Designing a minibinder against 40S ribosomal protein S16

The target is eukaryotic 40S ribosomal protein S16.

Target sequence: MSQGQELEQVQCFGRKKTAVAVTYCKRGRGLIKINGCPIELVEPEILRFKAFEPILLLGKSRFAGVDMRIRVKGGGHTSQIYAIRQSIAKALVAFYQKYVDEQSKKEIKDILVRYDRTLLVADPRRCEPKKFGGRGARARFQKSYR

Starting binder sequence: MPTLEELMKALDEFMKENGDGSSKKSRRVIRIMDKAFRAFQKGDIDGEEDLVKLLAKMLKIAKKEQ

Co-folded model of the target and the binder:
């Protein structure tokens, strides 16, 4: 675009346990980076597929018009990947709603929800702290009770 | 032919069932998957049909090597 000053962008975040991912999505050329690294290199490798889920489901064409910069913090590797995939999905839906059209946005949202609703909303089962009964951060320090 | 969603869910289930990906089978699938993702991002795979065929092939390999 030729305006230069008015950016078509949205900011969305995903969350899993203590992990938080923030995606800054703007009109662009299909670049997706996580903490400065291309999404194709995200670790761990076994979970890389999970990070790609929104992109695989919706196709490269729907992402080709945007650039996404993702910052992720907190939690472990698994939680971070889930936070990342959620923030990507939310950001694309929000971008389409705001700068494209409602029909395209509904198509995208339907595809994502049909596959896995947690891409757009918090896990319905939620991590229930009582089920984990763990010692929390202090316990890891001593291995608690062996 | 399974849908893209069905293939993705089946592949996810395979990866979960095969632990942390340390087995030779899991590492082969991961390596093939990474090459496919790079090709997909470059545009060398240019449609959902091509992606479905690729994912189905990966899953078939994963299930046949018992």
């Amino acid at each position: 675009m030729s305006q230069g000053q008015e950016l078509e962008q949205v900011q969305c975040f995903g969350r899993k346990k203590t992990a938080v991912a923030v995606t800054y999505c703007k009109r662009g050329r299909g670049l997706i980076k996580i903490n400065g690294c291309p999404i194709e290199l995200v670790e761990p490798e076994i979970l890389r597929f999970k990070a790609f889920e929104p992109i695989l489901l919706l196709g490269k064409s729907r992402f080709a018009g945007v650039d996404m910069r993702i910052r992720v913090k907190g939690g472990g590797h698994t939680s971070q990947i889930y936070a990342i995939r959620q923030s990507i999905a939310k950001a694309l839906v929000a971008f389409y709603q705001k700068y494209v059209d409602e029909q395209s946005k509904k198509e995208i949202k339907d595809i994502l929800v049909r596959y896995d609703r947690t891409l757009l909303v918090a896990d319905p089962r939620r991590c229930e702290p009582k089920k984990f009964g763990g010692r929390g951060a202090r316990a890891r320090f001593q291995k608690s009770y062996r | 032919m399974p849908t893209l969603e069905e293939l993705m869910k089946a592949l996810d289930e395979f990866m979960k069932e095969n632990g942390d990906g340390s087995s030779k089978k899991s590492r082969r699938v991961i390596r093939i998957m990474d090459k496919a993702f790079r090709a997909f991002q470059k545009g060398d795979i240019d449609g959902e049909e091509d992606l479905v065929k690729l994912l189905a092939k990966m899953l078939k390999i994963a299930k046949k090597e018992q």

All structures and effects on binding described here are computed predictions, not laboratory measurements.

1. Ile30Tyr, in the binder's second helix, decreases predicted affinity. Isoleucine rests against the target's Glu45 and Ile46, whereas tyrosine keeps only Ile46, suggesting that the larger ring fits this spot less well. The starting design remains the current lead.

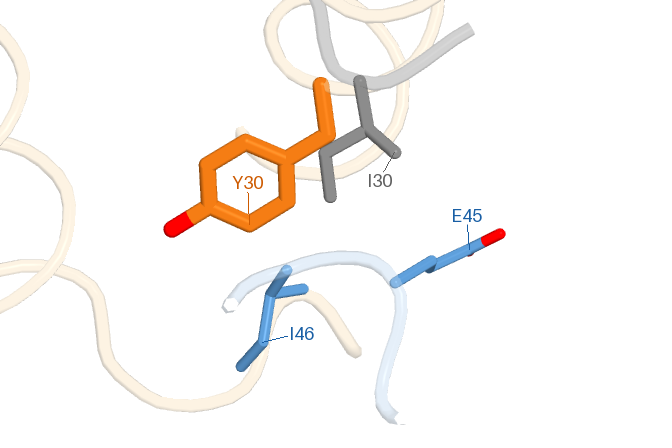
Ile30Tyr beside target Glu45 and Ile46, with the old side chain in gray, the new one in orange and target residues in blue. In every panel, a dashed line is a polar contact in that particular model; only those that persist from model to model count as bonds in the text.

2. With Met8Ile and Asp34Ile, predicted affinity decreases. In the current lead, Met8 of the first helix nestles among target Phe49, Glu53, Leu56, Leu57 and Tyr115, while Asp34 of the second forms a salt bridge with target Arg48. The variant cannot be placed reliably, but isoleucine lacks both methionine's reach and aspartate's polarity, and either could matter.

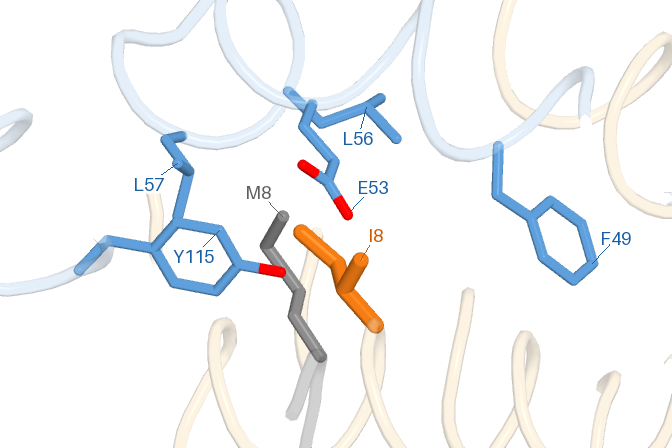
Met8Ile with target Phe49, Glu53, Leu56, Leu57 and Tyr115.

3. Combining Leu4Glu, Glu5Leu and Lys9Val in the first helix decreases predicted affinity sharply. Leu4 only grazes target Leu56 and Leu57, but Glu5 pairs with target Arg114, and Lys9 hydrogen-bonds to the backbone of target Tyr115. The new arrangement is uncertain, though leucine and valine side chains cannot supply those polar links.

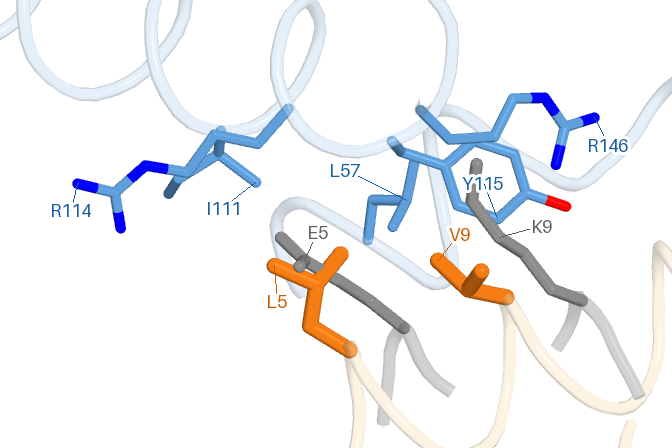
Glu5Leu and Lys9Val near target Ile111, Arg114 and Tyr115.

4. Met8Gln with Asp34Leu brings a large decrease in predicted affinity and leaves the binder's position unresolved. Glutamine would put a polar amide into Met8's mostly hydrophobic surroundings, and leucine cannot pair with target Arg48. Their effects cannot be separated here.

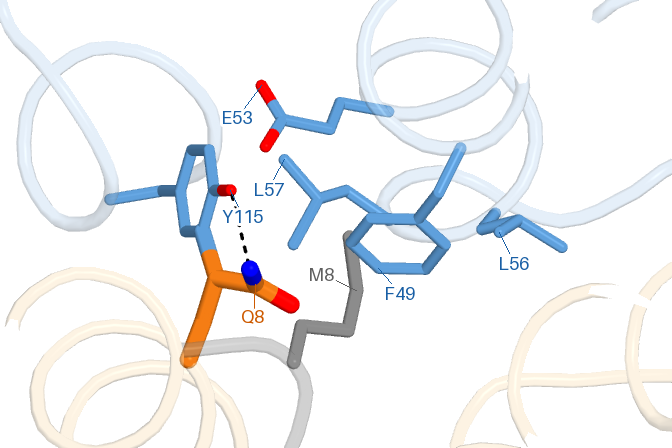
Met8Gln among target Phe49, Glu53, Leu56, Leu57 and Tyr115.

5. Leu51Tyr, in the third helix, decreases predicted affinity. The original leucine meets target Leu56. An aromatic ring may be too bulky there, although the variant yields no dependable structure to confirm it.

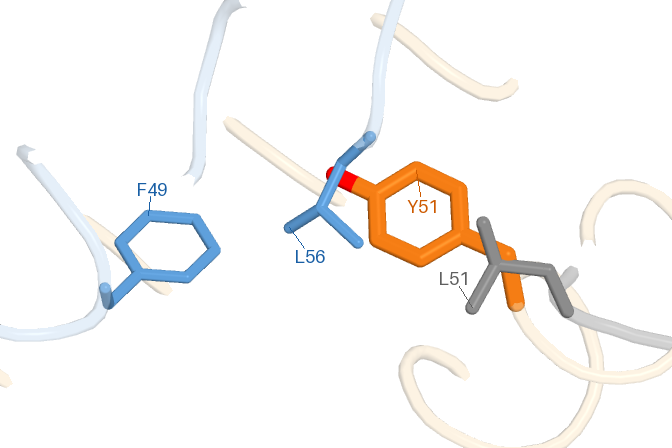
Leu51Tyr overlaid on the current lead's pose, with target Phe49 and Leu56.

6. Under Lys9Gln and Leu11Glu, predicted affinity decreases steeply. Lys9 normally engages target Tyr115, and Leu11, also in the first helix, lies against target Phe49. The new contacts are unclear, but placing a charge against that nonpolar ring is one plausible cost.

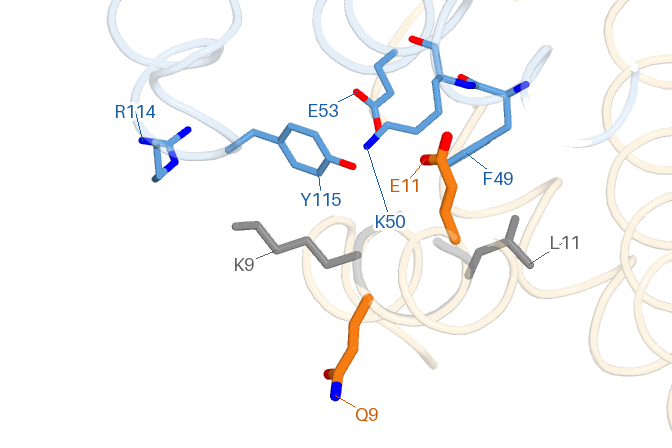
Lys9Gln and Leu11Glu superimposed on the current lead's pose, near target Phe49 and Tyr115.

7. Glu5Asp plus Arg38Tyr greatly decreases predicted affinity, and no trustworthy placement emerges. Aspartate keeps the charge of Glu5 but may be too short to reach target Arg114. Arg38, in the second helix, only brushes target Leu41, yet its replacement could also contribute.

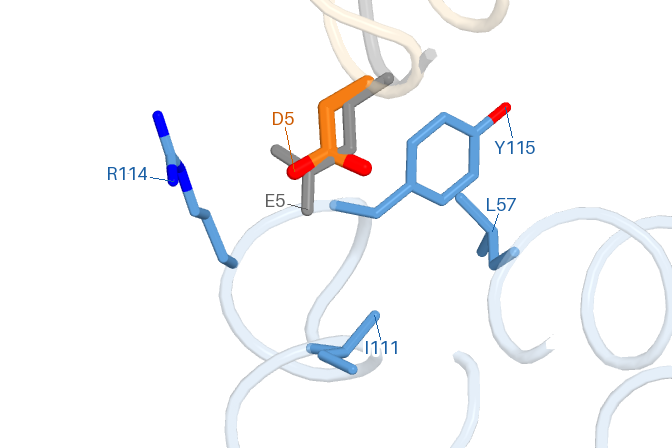
Glu5Asp with target Leu57, Ile111, Arg114 and Tyr115.

8. Ile30Gln and Arg38Lys together cause a large decrease in predicted affinity. Lysine preserves the charge at a marginal contact, so losing Ile30's hydrophobic fit against target Ile46 seems the likelier cause. The modelled complex is too uncertain to check this.

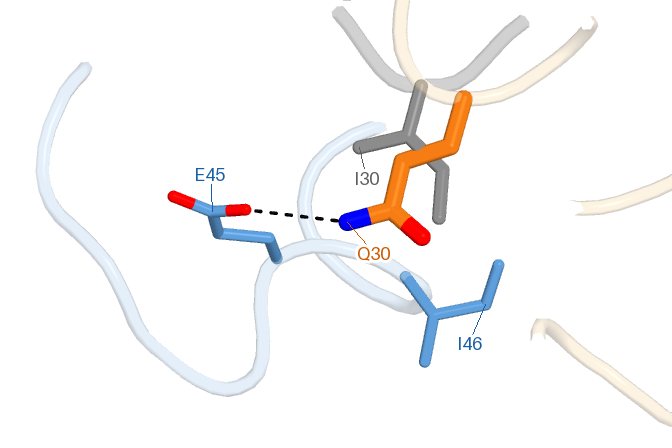
Ile30Gln next to target Glu45 and Ile46.

9. Lys16Arg, Phe37Tyr and Gln41Glu leave predicted affinity about unchanged. Position 16, in the first helix, loses a faint contact with target Tyr82. In the second helix, Tyr37 keeps target Phe52 but trades Phe49 and Leu56 for Glu40, and Glu41 replaces a hydrogen bond to that same Glu40 with a nearby like charge. The binder shifts, losing Glu5's salt bridge but bringing its Met15 and Leu55 onto target Phe49, which may compensate. The changes are not kept.

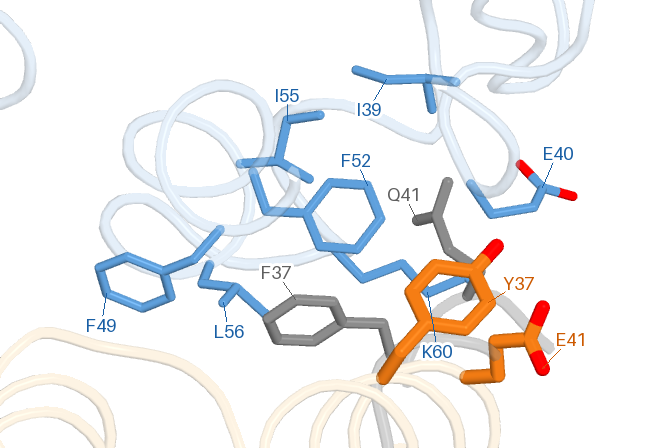
Phe37Tyr and Gln41Glu with target Glu40, Phe49, Phe52, Leu56 and Lys60.

10. Leu4Tyr alone decreases predicted affinity sharply, although Leu4 merely skims target Leu56 and Leu57. A light contact need not mean spare room, and the ring may crowd this edge. Without a reliable placement, that remains a guess.

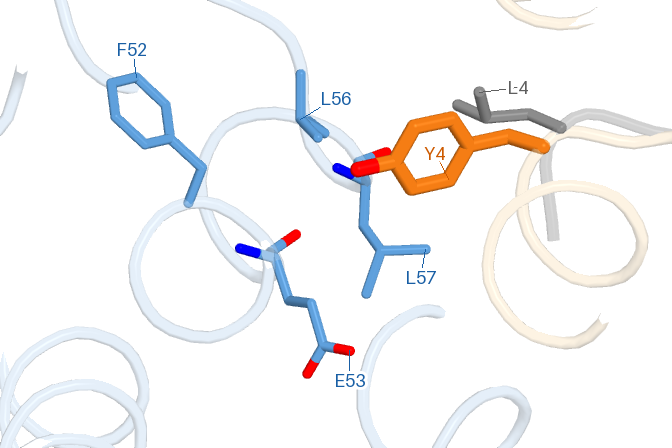
Leu4Tyr laid over the current lead's pose, with target Phe52, Glu53, Leu56 and Leu57.

11. With Met8Glu, predicted affinity decreases greatly, this time attributable to position 8 alone. The variant's contacts are unresolved, but a carboxylate probably suits neither the hydrophobic patch that methionine occupies nor the negative charge of target Glu53.

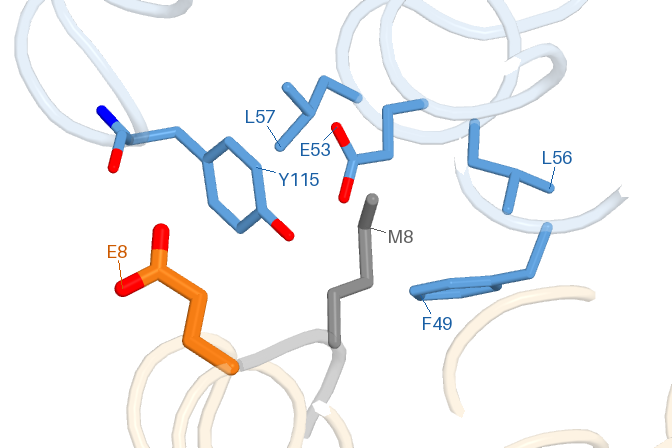
Met8Glu overlaid on the current lead's pose, among target Phe49, Glu53, Leu56, Leu57 and Tyr115.

12. Met15Phe, Asp34Asn and Gln41Met together increase predicted affinity. Phe15, in the first helix, adds target Phe49 to methionine's contact with Ile46. Asp34 attracted target Arg48 but sat near the like-charged Glu45, whereas neutral Asn34 hydrogen-bonds to both. Met41 gives up glutamine's hydrogen bonds while staying against target Glu40 and Phe52. Elsewhere, binder Leu4 and Asp20 gain contacts, Met8 loses some and Glu5 loses its salt bridge. Added aromatic contact and relieved repulsion may both help, but no change is isolated. This variant becomes the current lead.

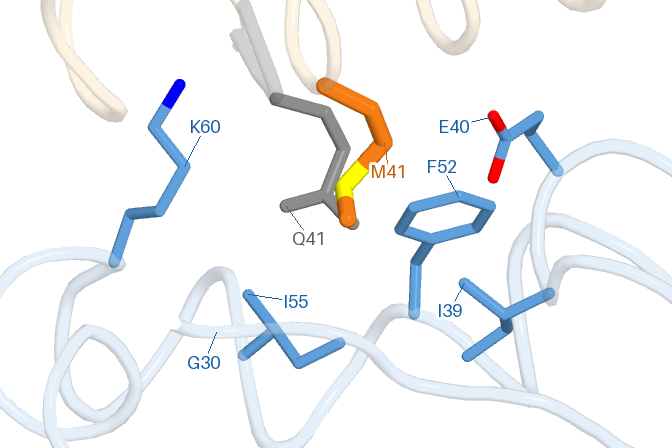
Gln41Met near target Ile39, Glu40, Phe52 and Lys60.

13. Adding Glu13Arg, in the first helix, increases predicted affinity. Neither side chain touches the target consistently, so direct contacts do not explain the gain. The helix may settle differently: Glu5 regains its salt bridge to target Arg114 and Met8 returns to target Leu56 and Leu57, while Leu4 loses contacts. The change is carried forward.

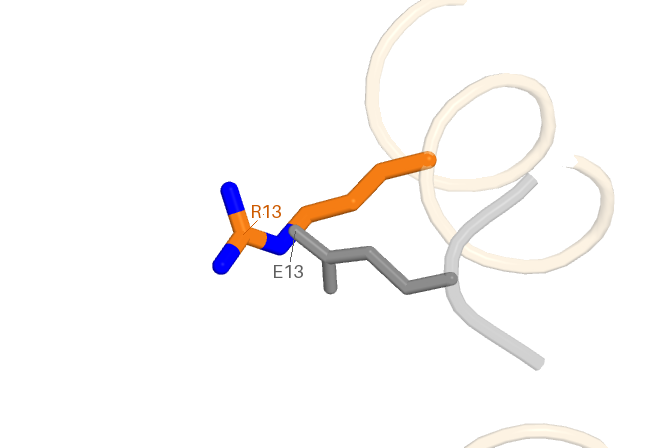
Glu13Arg, with no target residue close enough to draw.

14. Lys9Arg with Ser26Ala gives an increase in predicted affinity. Arginine retains lysine's contacts with target Tyr115 and also hydrogen-bonds to the backbone of target Arg114, plausibly because its broad tip offers more donors. Position 26, in the second helix, has no lasting target contact, though alanine could stabilize the helix. Both join the current lead.

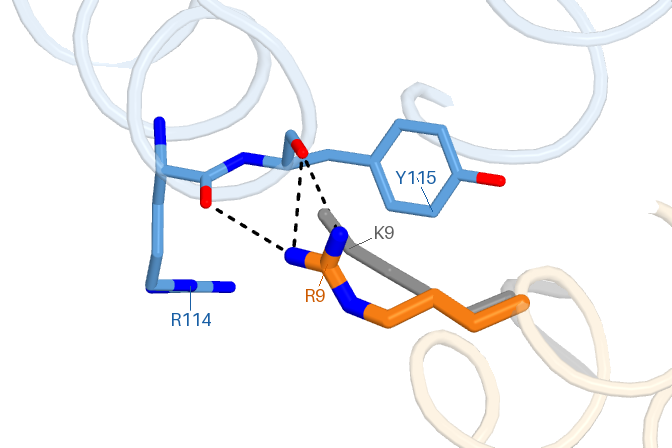
Lys9Arg beside target Arg114 and Tyr115.

15. After Arg9Leu and Leu51Phe, predicted affinity decreases steeply. Leu9 still lies against target Tyr115 and Phe51 against target Leu56, but arginine's hydrogen bonds to the target backbone are gone. That loss is a likely cause, and extra bulk at position 51 may add to it. Neither change is retained.

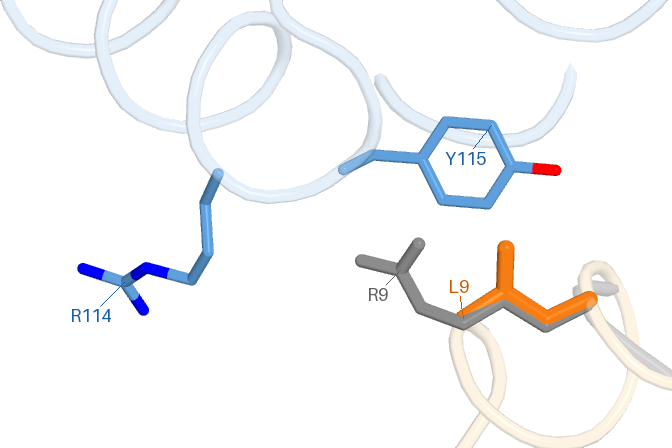
Arg9Leu beside target Arg114 and Tyr115.

16. Met8Gln, Ile30Thr and Met33Ser produce a large decrease in predicted affinity, with no settled binding arrangement. In the current lead, Met8 fills its hydrophobic patch, Ile30 meets target Glu45 and Ile46, and nearby Met33 covers target Arg48 and Phe49. The polar replacements probably weaken this packing, and the current lead stands.

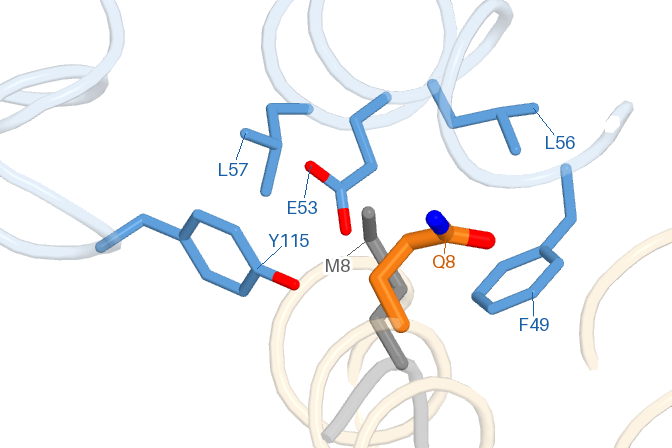
Met8Gln with target Phe49, Glu53, Leu56, Leu57 and Tyr115.

17. With the loop changes Asn18Ile and Glu65Pro, predicted affinity increases. Position 18 only grazes target Ile46 before and after, and position 65 makes no steady contact. Binder Phe15 and Ile30 even lose their contacts with target Ile46, so the interface offers no clear explanation. Both changes are kept.

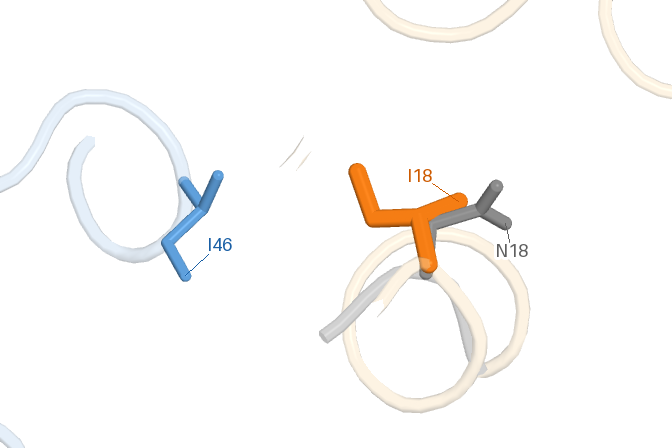
Asn18Ile near target Ile46.

Variant 17 is the best design overall, with a confidently modelled interface and a large increase in predicted affinity over the start. It carries Lys9Arg, Glu13Arg, Met15Phe, Asn18Ile, Ser26Ala, Asp34Asn, Gln41Met and Glu65Pro.

Final binder sequence: MPTLEELMRALDRFFKEIGDGSSKKARRVIRIMNKAFRAFMKGDIDGEEDLVKLLAKMLKIAKKPQ

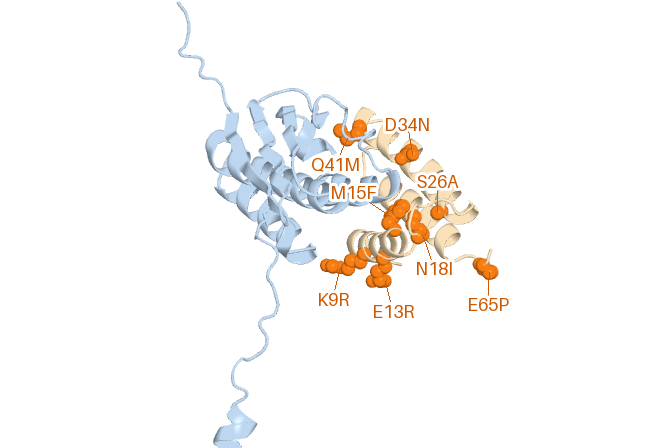
The final complex, with the target in pale blue, the binder in pale orange and side chains that differ from the start as orange spheres.

Against this target, the predictions favor a hydrophobic face covering its Phe49, Phe52, Leu56 and Leu57. On the binder, that means a flexible methionine at position 8, supported by Leu11, Phe15, Met33, Phe37, Met41, Leu51 and the unvaried Phe40, with Ile30 against target Glu45. Around this face they favor polar groups of suitable reach: Glu5 for target Arg114, Arg9 for the target backbone at Arg114 and Tyr115, and neutral Asn34 between target Glu45 and Arg48. Many of these preferences rest on combined changes, and positions without direct contact, such as binder Arg13, can also help.

The clearest things to avoid, according to the predictions, are a negative charge at binder position 8 and tyrosine at 4, 30 or 51. Combined changes also argue against polar residues at 8, 11, 30 and 33, and against purely hydrophobic side chains at 5, 9 and 34.